# Designing a minibinder for a DUF2283 protein

This site on a DUF2283 domain-containing protein from Rhodoferax sp. mixes greasy and charged chemistry. A tryptophan, a leucine and an isoleucine lie among acidic side chains, so a binder must cover nonpolar surface without stranding polar groups away from water. All structures and effects described here come from a prediction model and may not reflect real binding.

Target sequence: MNIAYDKATDSLYIHLGDCASVASDEVTDGVVLDFDASGTLVGLDVQQAGQRVDVNNLAVQSNYAEQDDILHLRMSDKPITREVSRDWNTHIGYAADGTIVEIVLLDAKRMHRSRMVSGSHHA

Starting binder, 67 residues: SVFDMIKELYMQMEEMKGKSPEFEKLLDNFLREIRNAKTIEERREIFEKYDDRYQKLLEEYLARLNQ

Computed backbone of the complex, before any changes:
Amino acid sequence: MNIAYDKATDSLYIHLGDCASVASDEVTDGVVLDFDASGTLVGLDVQQAGQRVDVNNLAVQSNYAEQDDILHLRMSDKPITREVSRDWNTHIGYAADGTIVEIVLLDAKRMHRSRMVSGSHHA
Amino acid sequence: SVFDMIKELYMQMEEMKGKSPEFEKLLDNFLREIRNAKTIEERREIFEKYDDRYQKLLEEYLARLNQ
């Protein structure tokens, strides 16, 4: 894992894997997950990061439950005080200060093969 | 898959949520239970419960339209 924060632009990027990114998903405003061809998470891009995550106390952990195809991405050790579902598969936990603590993606690899699903449907 | 069924039920409820506050409340409760579940088996049980509740609410809604 390699964490790069640019104070001048308030941009945070977290390298989680070595393979090239071929698909991206903006899971909430200003937070983009990058996936490789197999649907494995390889990167996290946060814009305006100072207001979205606790950049000074990051505790990043990525856990993929392969049997269930569920991705758990934690950003900090703070308690979750508010939870929001963006849709059926994207669930976000926030700390009291409004920063992201956790992102949970259901059907994570299968969903990020959506380009392949479209191609399979047309093929 | 369990996730395909959850997605389909979500899309049905989402379409109906503007029709009545009861559909919006049902959808919010469904999503809350899905995100709080710990296993895929728990999510399947939640799906089955909310599919039944949705069908009942839909029947009630359609009956009111015929009055």

Initially, the binder's first helix sets Phe3, Ile6, Lys7 and Tyr10 around target Trp88, a loop residue. Its second helix brings Leu31 and Arg35 to the target's strands, and its third contributes Ile40 and Arg43. Each mutant is made from the running best, at first the starting binder, and compared with it. Substitutions always refer to the binder.

1. Are F3Y and D4A together predicted to impair binding? Result: Yes, severely. In the starting binder, Phe3 rests against target Ile70, Trp88, Leu106 and Asp107, while binder Asp4 forms a salt bridge with target Arg110. The mutant cannot be placed reliably, and the effects of the added hydroxyl and the lost charge cannot be separated.

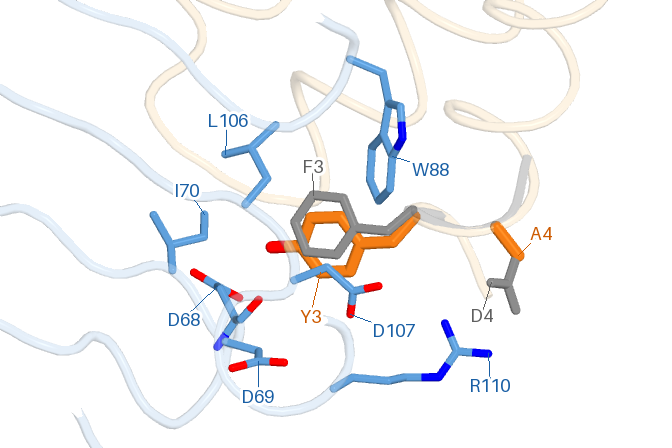
F3Y and D4A overlaid on the earlier pose near target Trp88 and Arg110, with old side chains gray, new ones orange and target residues blue. Throughout, dashed lines are the polar contacts of just the one model drawn; the description keeps to bonds found in a majority of the models.

2. Is the F3M, Y10L mutant predicted to strengthen or weaken binding? Result: To weaken it greatly. Both original rings touch target Trp88, and binder Tyr10 also meets target Asp87. No convincing complex forms, perhaps because aliphatic side chains cover the tryptophan less well than flat rings.

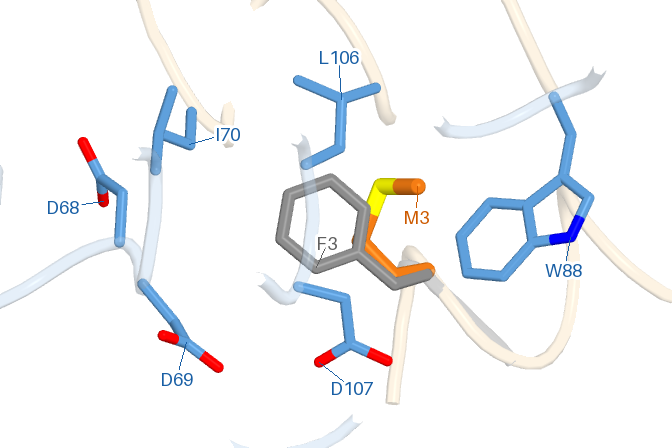
F3M overlaid on the earlier pose, beside target Ile70, Trp88 and Leu106.

3. Should we expect R35K to keep, gain or lose binding? Result: A large loss is likely. Binder Arg35 lies against target His91, pairs with Glu83 and hydrogen-bonds to Ser85. Lysine keeps the charge but yields no dependable placement, suggesting that arginine's broad, hydrogen-bonding guanidinium group matters.

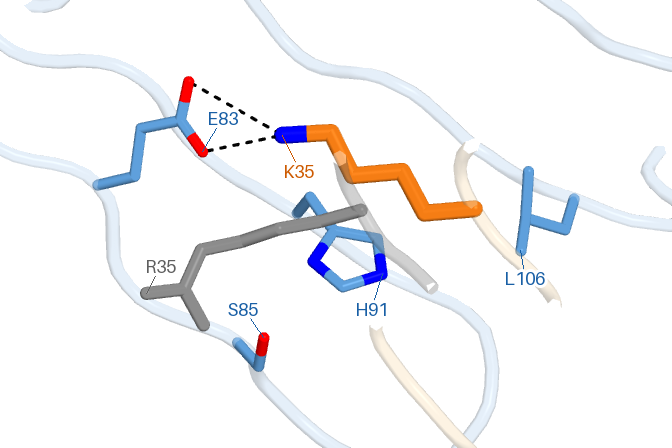
R35K with target Glu83, Ser85 and His91.

4. Do I6V, Y10K, R35L and N36R impair predicted binding? Result: Yes, badly. The substitutions alter side chains touching target Trp88, remove the salt bridge to Glu83 and replace an asparagine that only grazes that glutamate. The binder's position becomes uncertain, and no single change can be blamed.

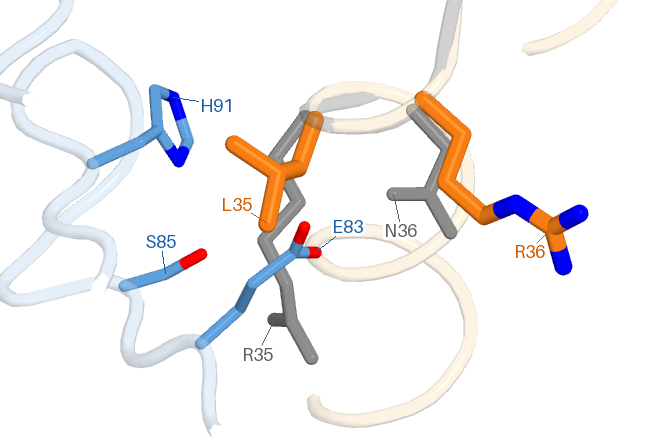
R35L and N36R overlaid on the earlier pose, near target Glu83, Ser85 and His91.

5. Are K7R and I40N predicted to strengthen or weaken binding? Result: To strengthen it, and both are carried forward. Binder Arg7 leans on target Trp88 as lysine did. Binder Asn40 preserves the contact with target Asp68 and adds a hydrogen bond to its backbone. An amide plausibly suits this polar spot better than isoleucine, though either substitution could supply the gain.

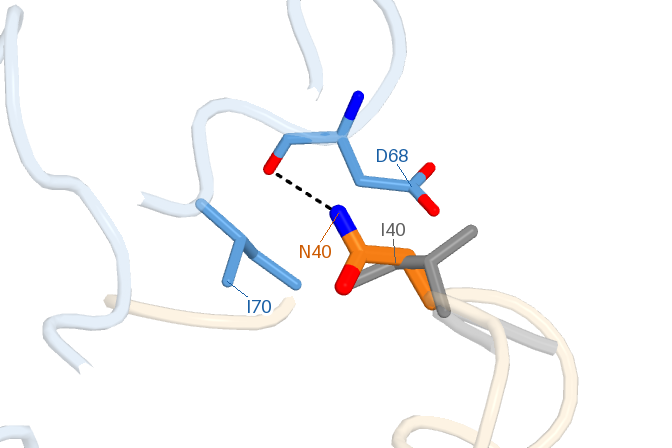
I40N with target Asp68 and Ile70.

6. Is the F3L, R7I, T39Y, N40K mutant expected to keep, gain or lose binding? Result: It is likely to lose a great deal. Side chains flanking target Trp88 shrink, the amide bonded to target Asp68 disappears, and binder loop residue Thr39, which skims Asp68, becomes bulky. No trustworthy arrangement emerges to show which matters.

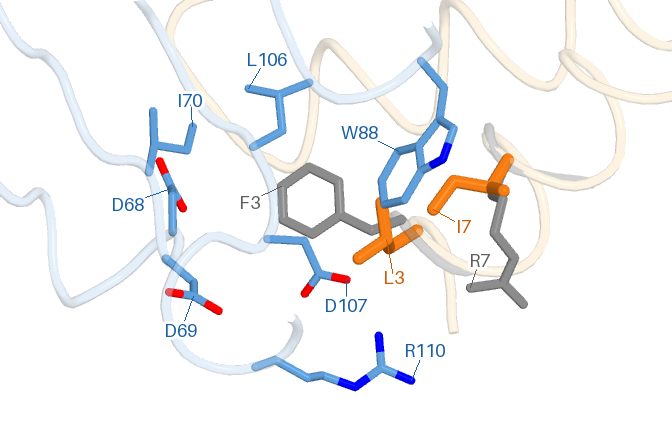
F3L and R7I overlaid on the earlier pose, near target Trp88 and Leu106.

7. Are S1P, F3Y, R7L and I34V predicted to impair binding? Result: Yes, sharply. In the running best, binder Ser1 and Ile34 only brush the target, whereas Phe3 and Arg7 sit against target Trp88. The mutant's placement is too doubtful to reveal a cause.

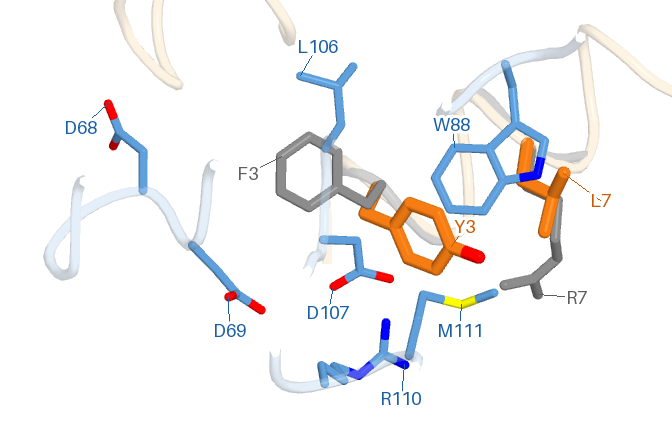
F3Y and R7L overlaid on the earlier pose, near target Trp88, Asp107 and Arg110.

8. Do D4E, L31A, I34T and N40F strengthen or weaken predicted binding? Result: They weaken it. The binder docks differently, giving up the salt bridge to target Arg110 and its Leu31 contact with target Ser85. Binder Phe40 now meets target Val32, its backbone hydrogen-bonding to Glu26 and Gln47, while binder Thr34 meets target Thr9. These contacts apparently do not repay the losses.

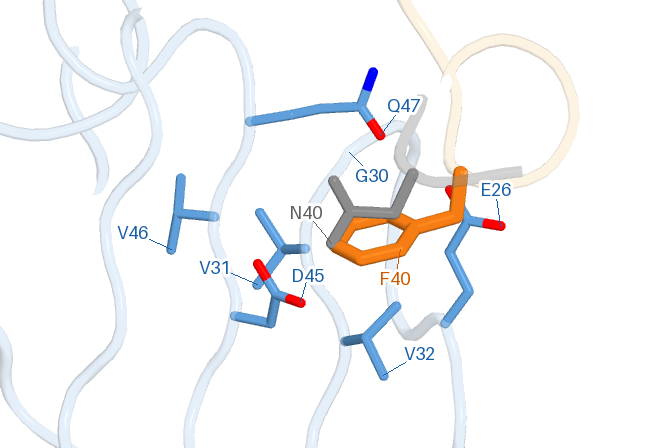
N40F near target Glu26, Val32 and Gln47, with the old binder overlaid on the new pose.

9. Should N40D with R43E be expected to keep, gain or lose binding? Result: A heavy loss is likely. The binder shifts: Asp40 has no stable partner, and position 43 leaves target Leu106 for Trp88 and its backbone. Added negative charge may be unwelcome near target Asp68.

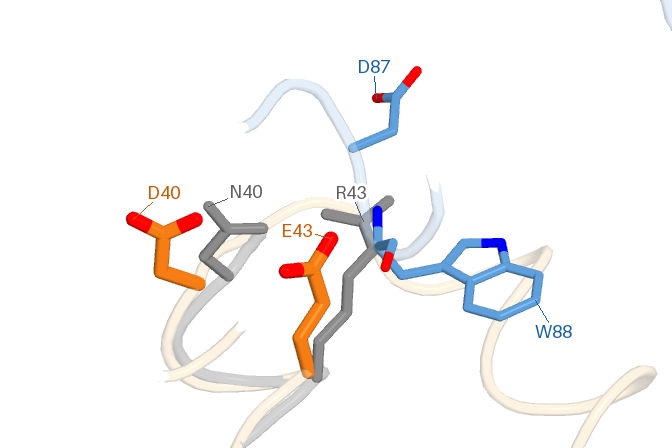
R43E and N40D with target Asp87 and Trp88, the old binder overlaid on the new pose.

10. Does R35H impair predicted binding? Result: Yes. Binder His35 touches target Asn89, Thr90, His91 and Leu106, but the bonds to Glu83 and Ser85 vanish, and binder Ile6 slips off target Trp88. Histidine, shorter and mostly neutral, seems unable to do arginine's polar work.

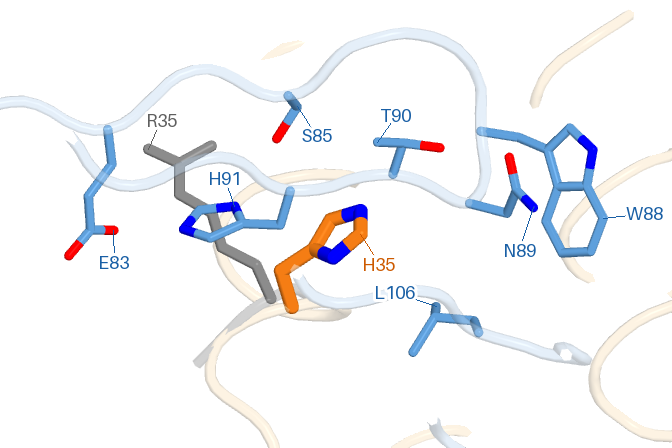
R35H among target Glu83, Ser85, Asn89 and His91.

11. Is F3Y alone predicted to strengthen or weaken binding? Result: To strengthen it, so Tyr3 joins the running best. The ring leaves target Ile70 but keeps Trp88, Leu106 and Asp107, and a hydrogen bond to the Asp68 backbone appears, while binder Asn40 loses its own bond to that backbone. Tyrosine seems to combine aromatic cover with a polar anchor. The losses in mutants 1 and 7 therefore probably reflect their other substitutions or sequence context.

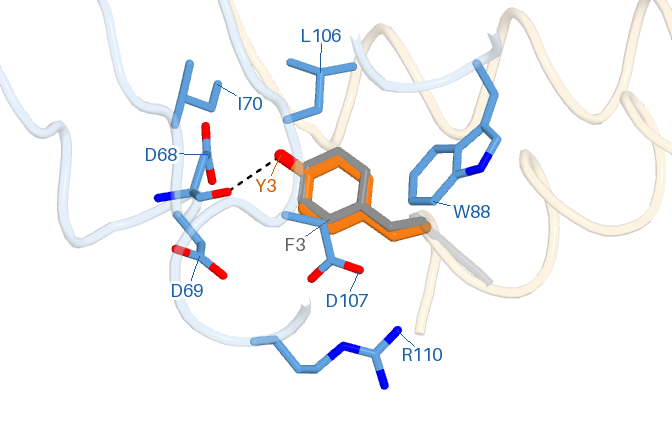
F3Y with target Asp68, Trp88, Leu106 and Asp107.

12. Is the Y3A, L31H mutant expected to keep, gain or lose binding? Result: It is likely to lose much of it. Alanine removes the ring and its bond to target Asp68, while histidine replaces the leucine lying against target Ser85. Either change could explain why no credible complex is found.

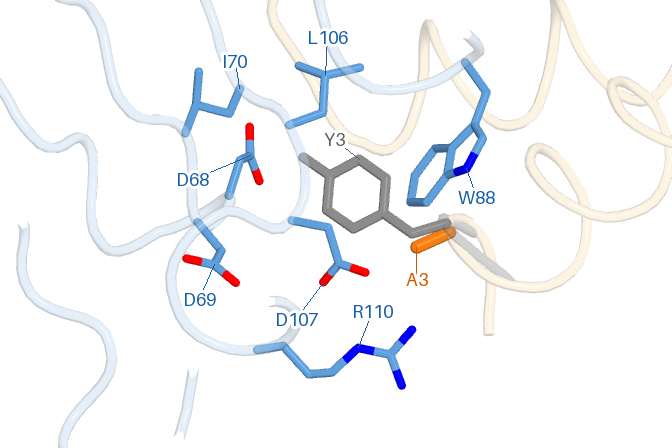
Y3A overlaid on the earlier pose, near target Asp68, Trp88 and Leu106.

13. Are D4N, I6A, R35Y and N40D predicted to impair binding? Result: Yes, greatly. They remove the charges paired with target Arg110 and Glu83, trim a side chain touching Trp88 and introduce an acid where the binder meets Asp68. Each could hurt, but the new geometry is unresolved.

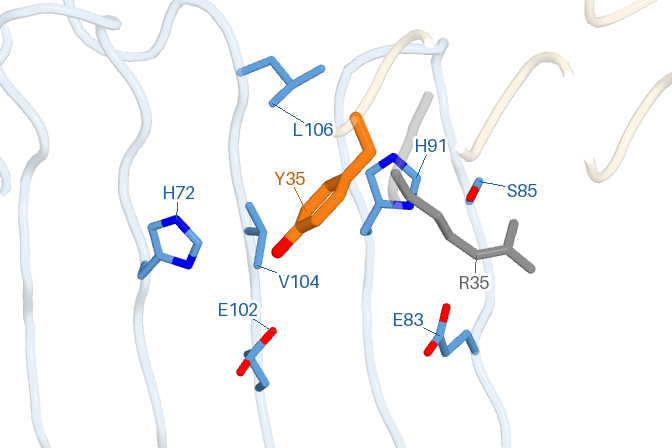
R35Y with target Glu83, Ser85 and His91.

14. Does Y3L strengthen or weaken predicted binding? Result: It weakens it drastically. Binder Leu3 still reaches target Trp88, Leu106 and Asp107, but its side chain cannot hydrogen-bond to the Asp68 backbone. Binder Asn40 regains that bond, while Ile6 loses contact with target Trp88. Nonpolar bulk alone appears insufficient at position 3.

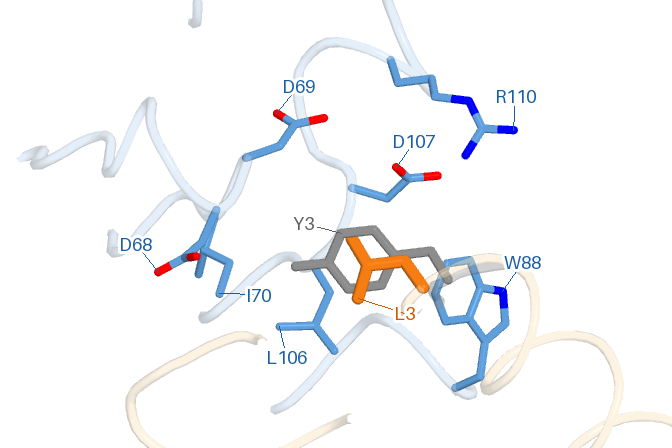
Y3L with target Asp68, Trp88 and Leu106.

15. Should we expect Y3H to keep, gain or lose binding? Result: A loss is likely. Binder His3 retains the ring contacts, adds target Asp69 and hydrogen-bonds to the side chain and backbone of Asp107. The bond to the target's Asp68 backbone passes to binder Asn40. The setback is smaller than with leucine, suggesting that a polar ring partly replaces tyrosine.

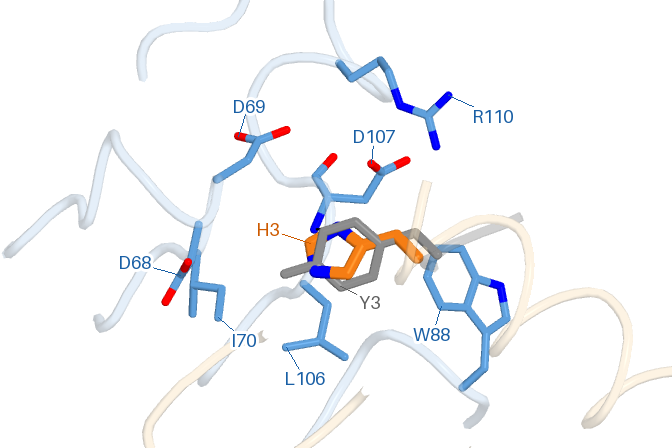
Y3H with target Asp69, Trp88 and Asp107.

16. Do D4K, R7M, Y10L and R43K impair predicted binding? Result: Yes, severely. The charge facing target Arg110 is reversed, and side chains resting on target Trp88 and Leu106 are replaced. Repulsion and poorer fit are plausible, although the mutant has no reliable placement to confirm either.

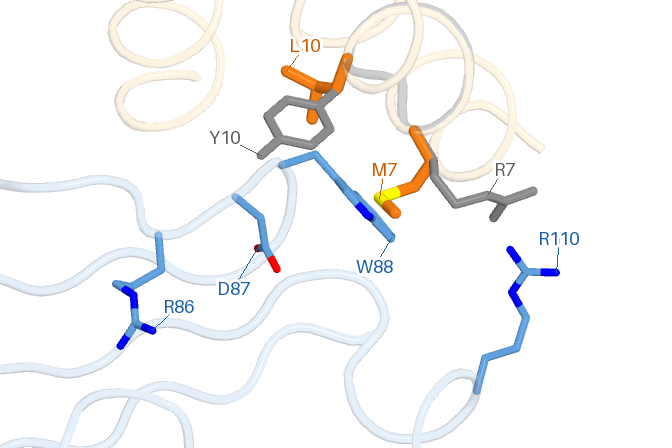
R7M and Y10L overlaid on the earlier pose, near target Asp87, Trp88 and Arg110.

17. Are M11E, Q12K, K19E and L62E predicted to strengthen or weaken binding? Result: To strengthen it, and all four are carried forward. These positions, in the binder's first and third helices, make no lasting target contact before or after. The binder becomes more polar and more negative, but the contacts do not explain the gain.

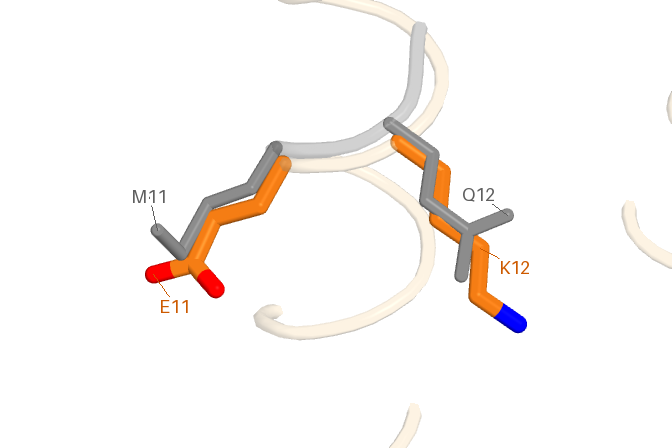
M11E and Q12K, with no target residue near enough to draw.

18. Is the Y3F, R35L mutant expected to keep, gain or lose binding? Result: A large loss is likely. Binder Phe3 recovers target Ile70 but cedes the Asp68 backbone bond to binder Asn40. Binder Leu35 keeps only target His91, losing Glu83 and Ser85. Binder Ile6 and Arg43 also lose their contacts with target Trp88 and Leu106, respectively. The missing polar bonds probably matter, though each substitution's share is unknown.

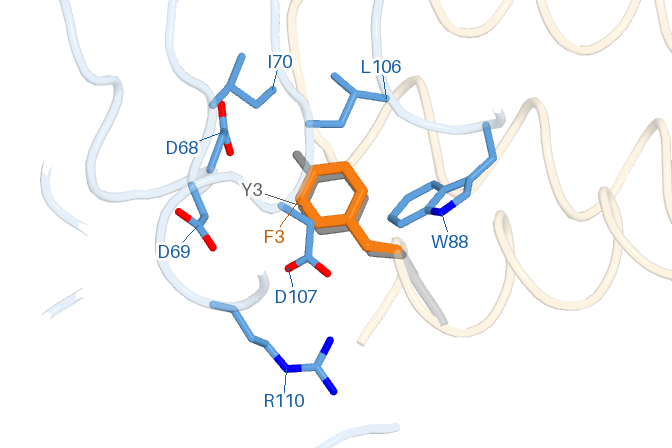
Y3F with target Asp68, Ile70 and Trp88.

19. Are Y3D and N40I predicted to impair binding? Result: Yes, greatly. Binder Asp3 loses target Leu106 and the Asp68 bond, and sits near Asp107, where repulsion is likely. Binder Ser1 also loses a hydrogen bond to target Arg110. The binder's Ile40 keeps a bond from its own backbone to target Asp68, which binder Thr39 and Arg43 now engage too, apparently without compensating.

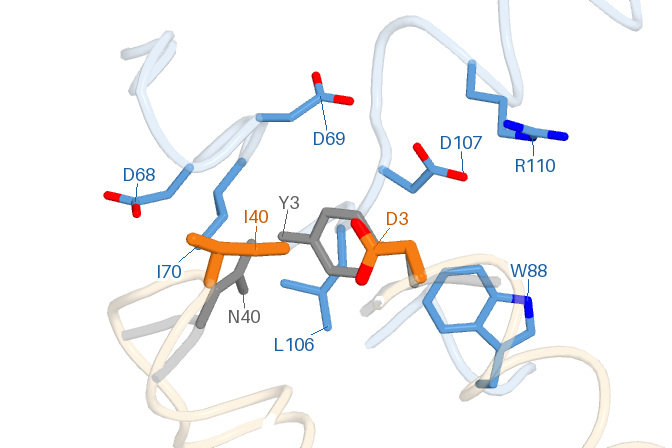
Y3D and N40I with target Asp68, Trp88 and Asp107.

The overall best is mutant 17, carrying F3Y, K7R, M11E, Q12K, K19E, I40N and L62E. It is predicted to bind far better than the starting binder, and its interface is modelled with confidence.

Final sequence: SVYDMIRELYEKMEEMKGESPEFEKLLDNFLREIRNAKTNEERREIFEKYDDRYQKLLEEYEARLNQ

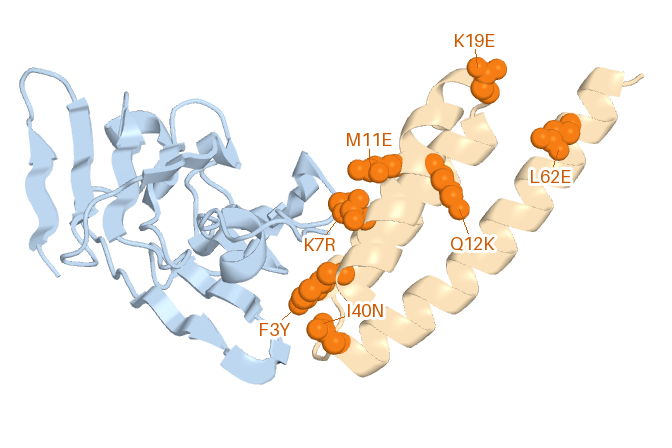
The final complex, with the target pale blue, the binder pale orange and side chains that differ from the start as orange spheres.

The predictions favor side chains that combine a flat surface with hydrogen bonding, most clearly at binder positions 3 and 35. Tyr3 covers target Trp88 and Leu106 while bonding to the Asp68 backbone, and it outperforms phenylalanine, histidine and leucine. Binder Arg35 links target Glu83, Ser85 and His91, and neither lysine nor histidine matches it.

Other preferences are less certain because those positions change only in groups. The favored binder surrounds target Trp88 with nonpolar Ile6, long Arg7 and aromatic Tyr10. It offers acidic Asp4 to target Arg110, Leu31 to target Ser85, neutral polar Asn40 to target Asp68, and Arg43 to target Leu106. The predictions argue against shrinking the side chains around the tryptophan, breaking the salt bridges, or placing acids beside target Asp68 and Asp107.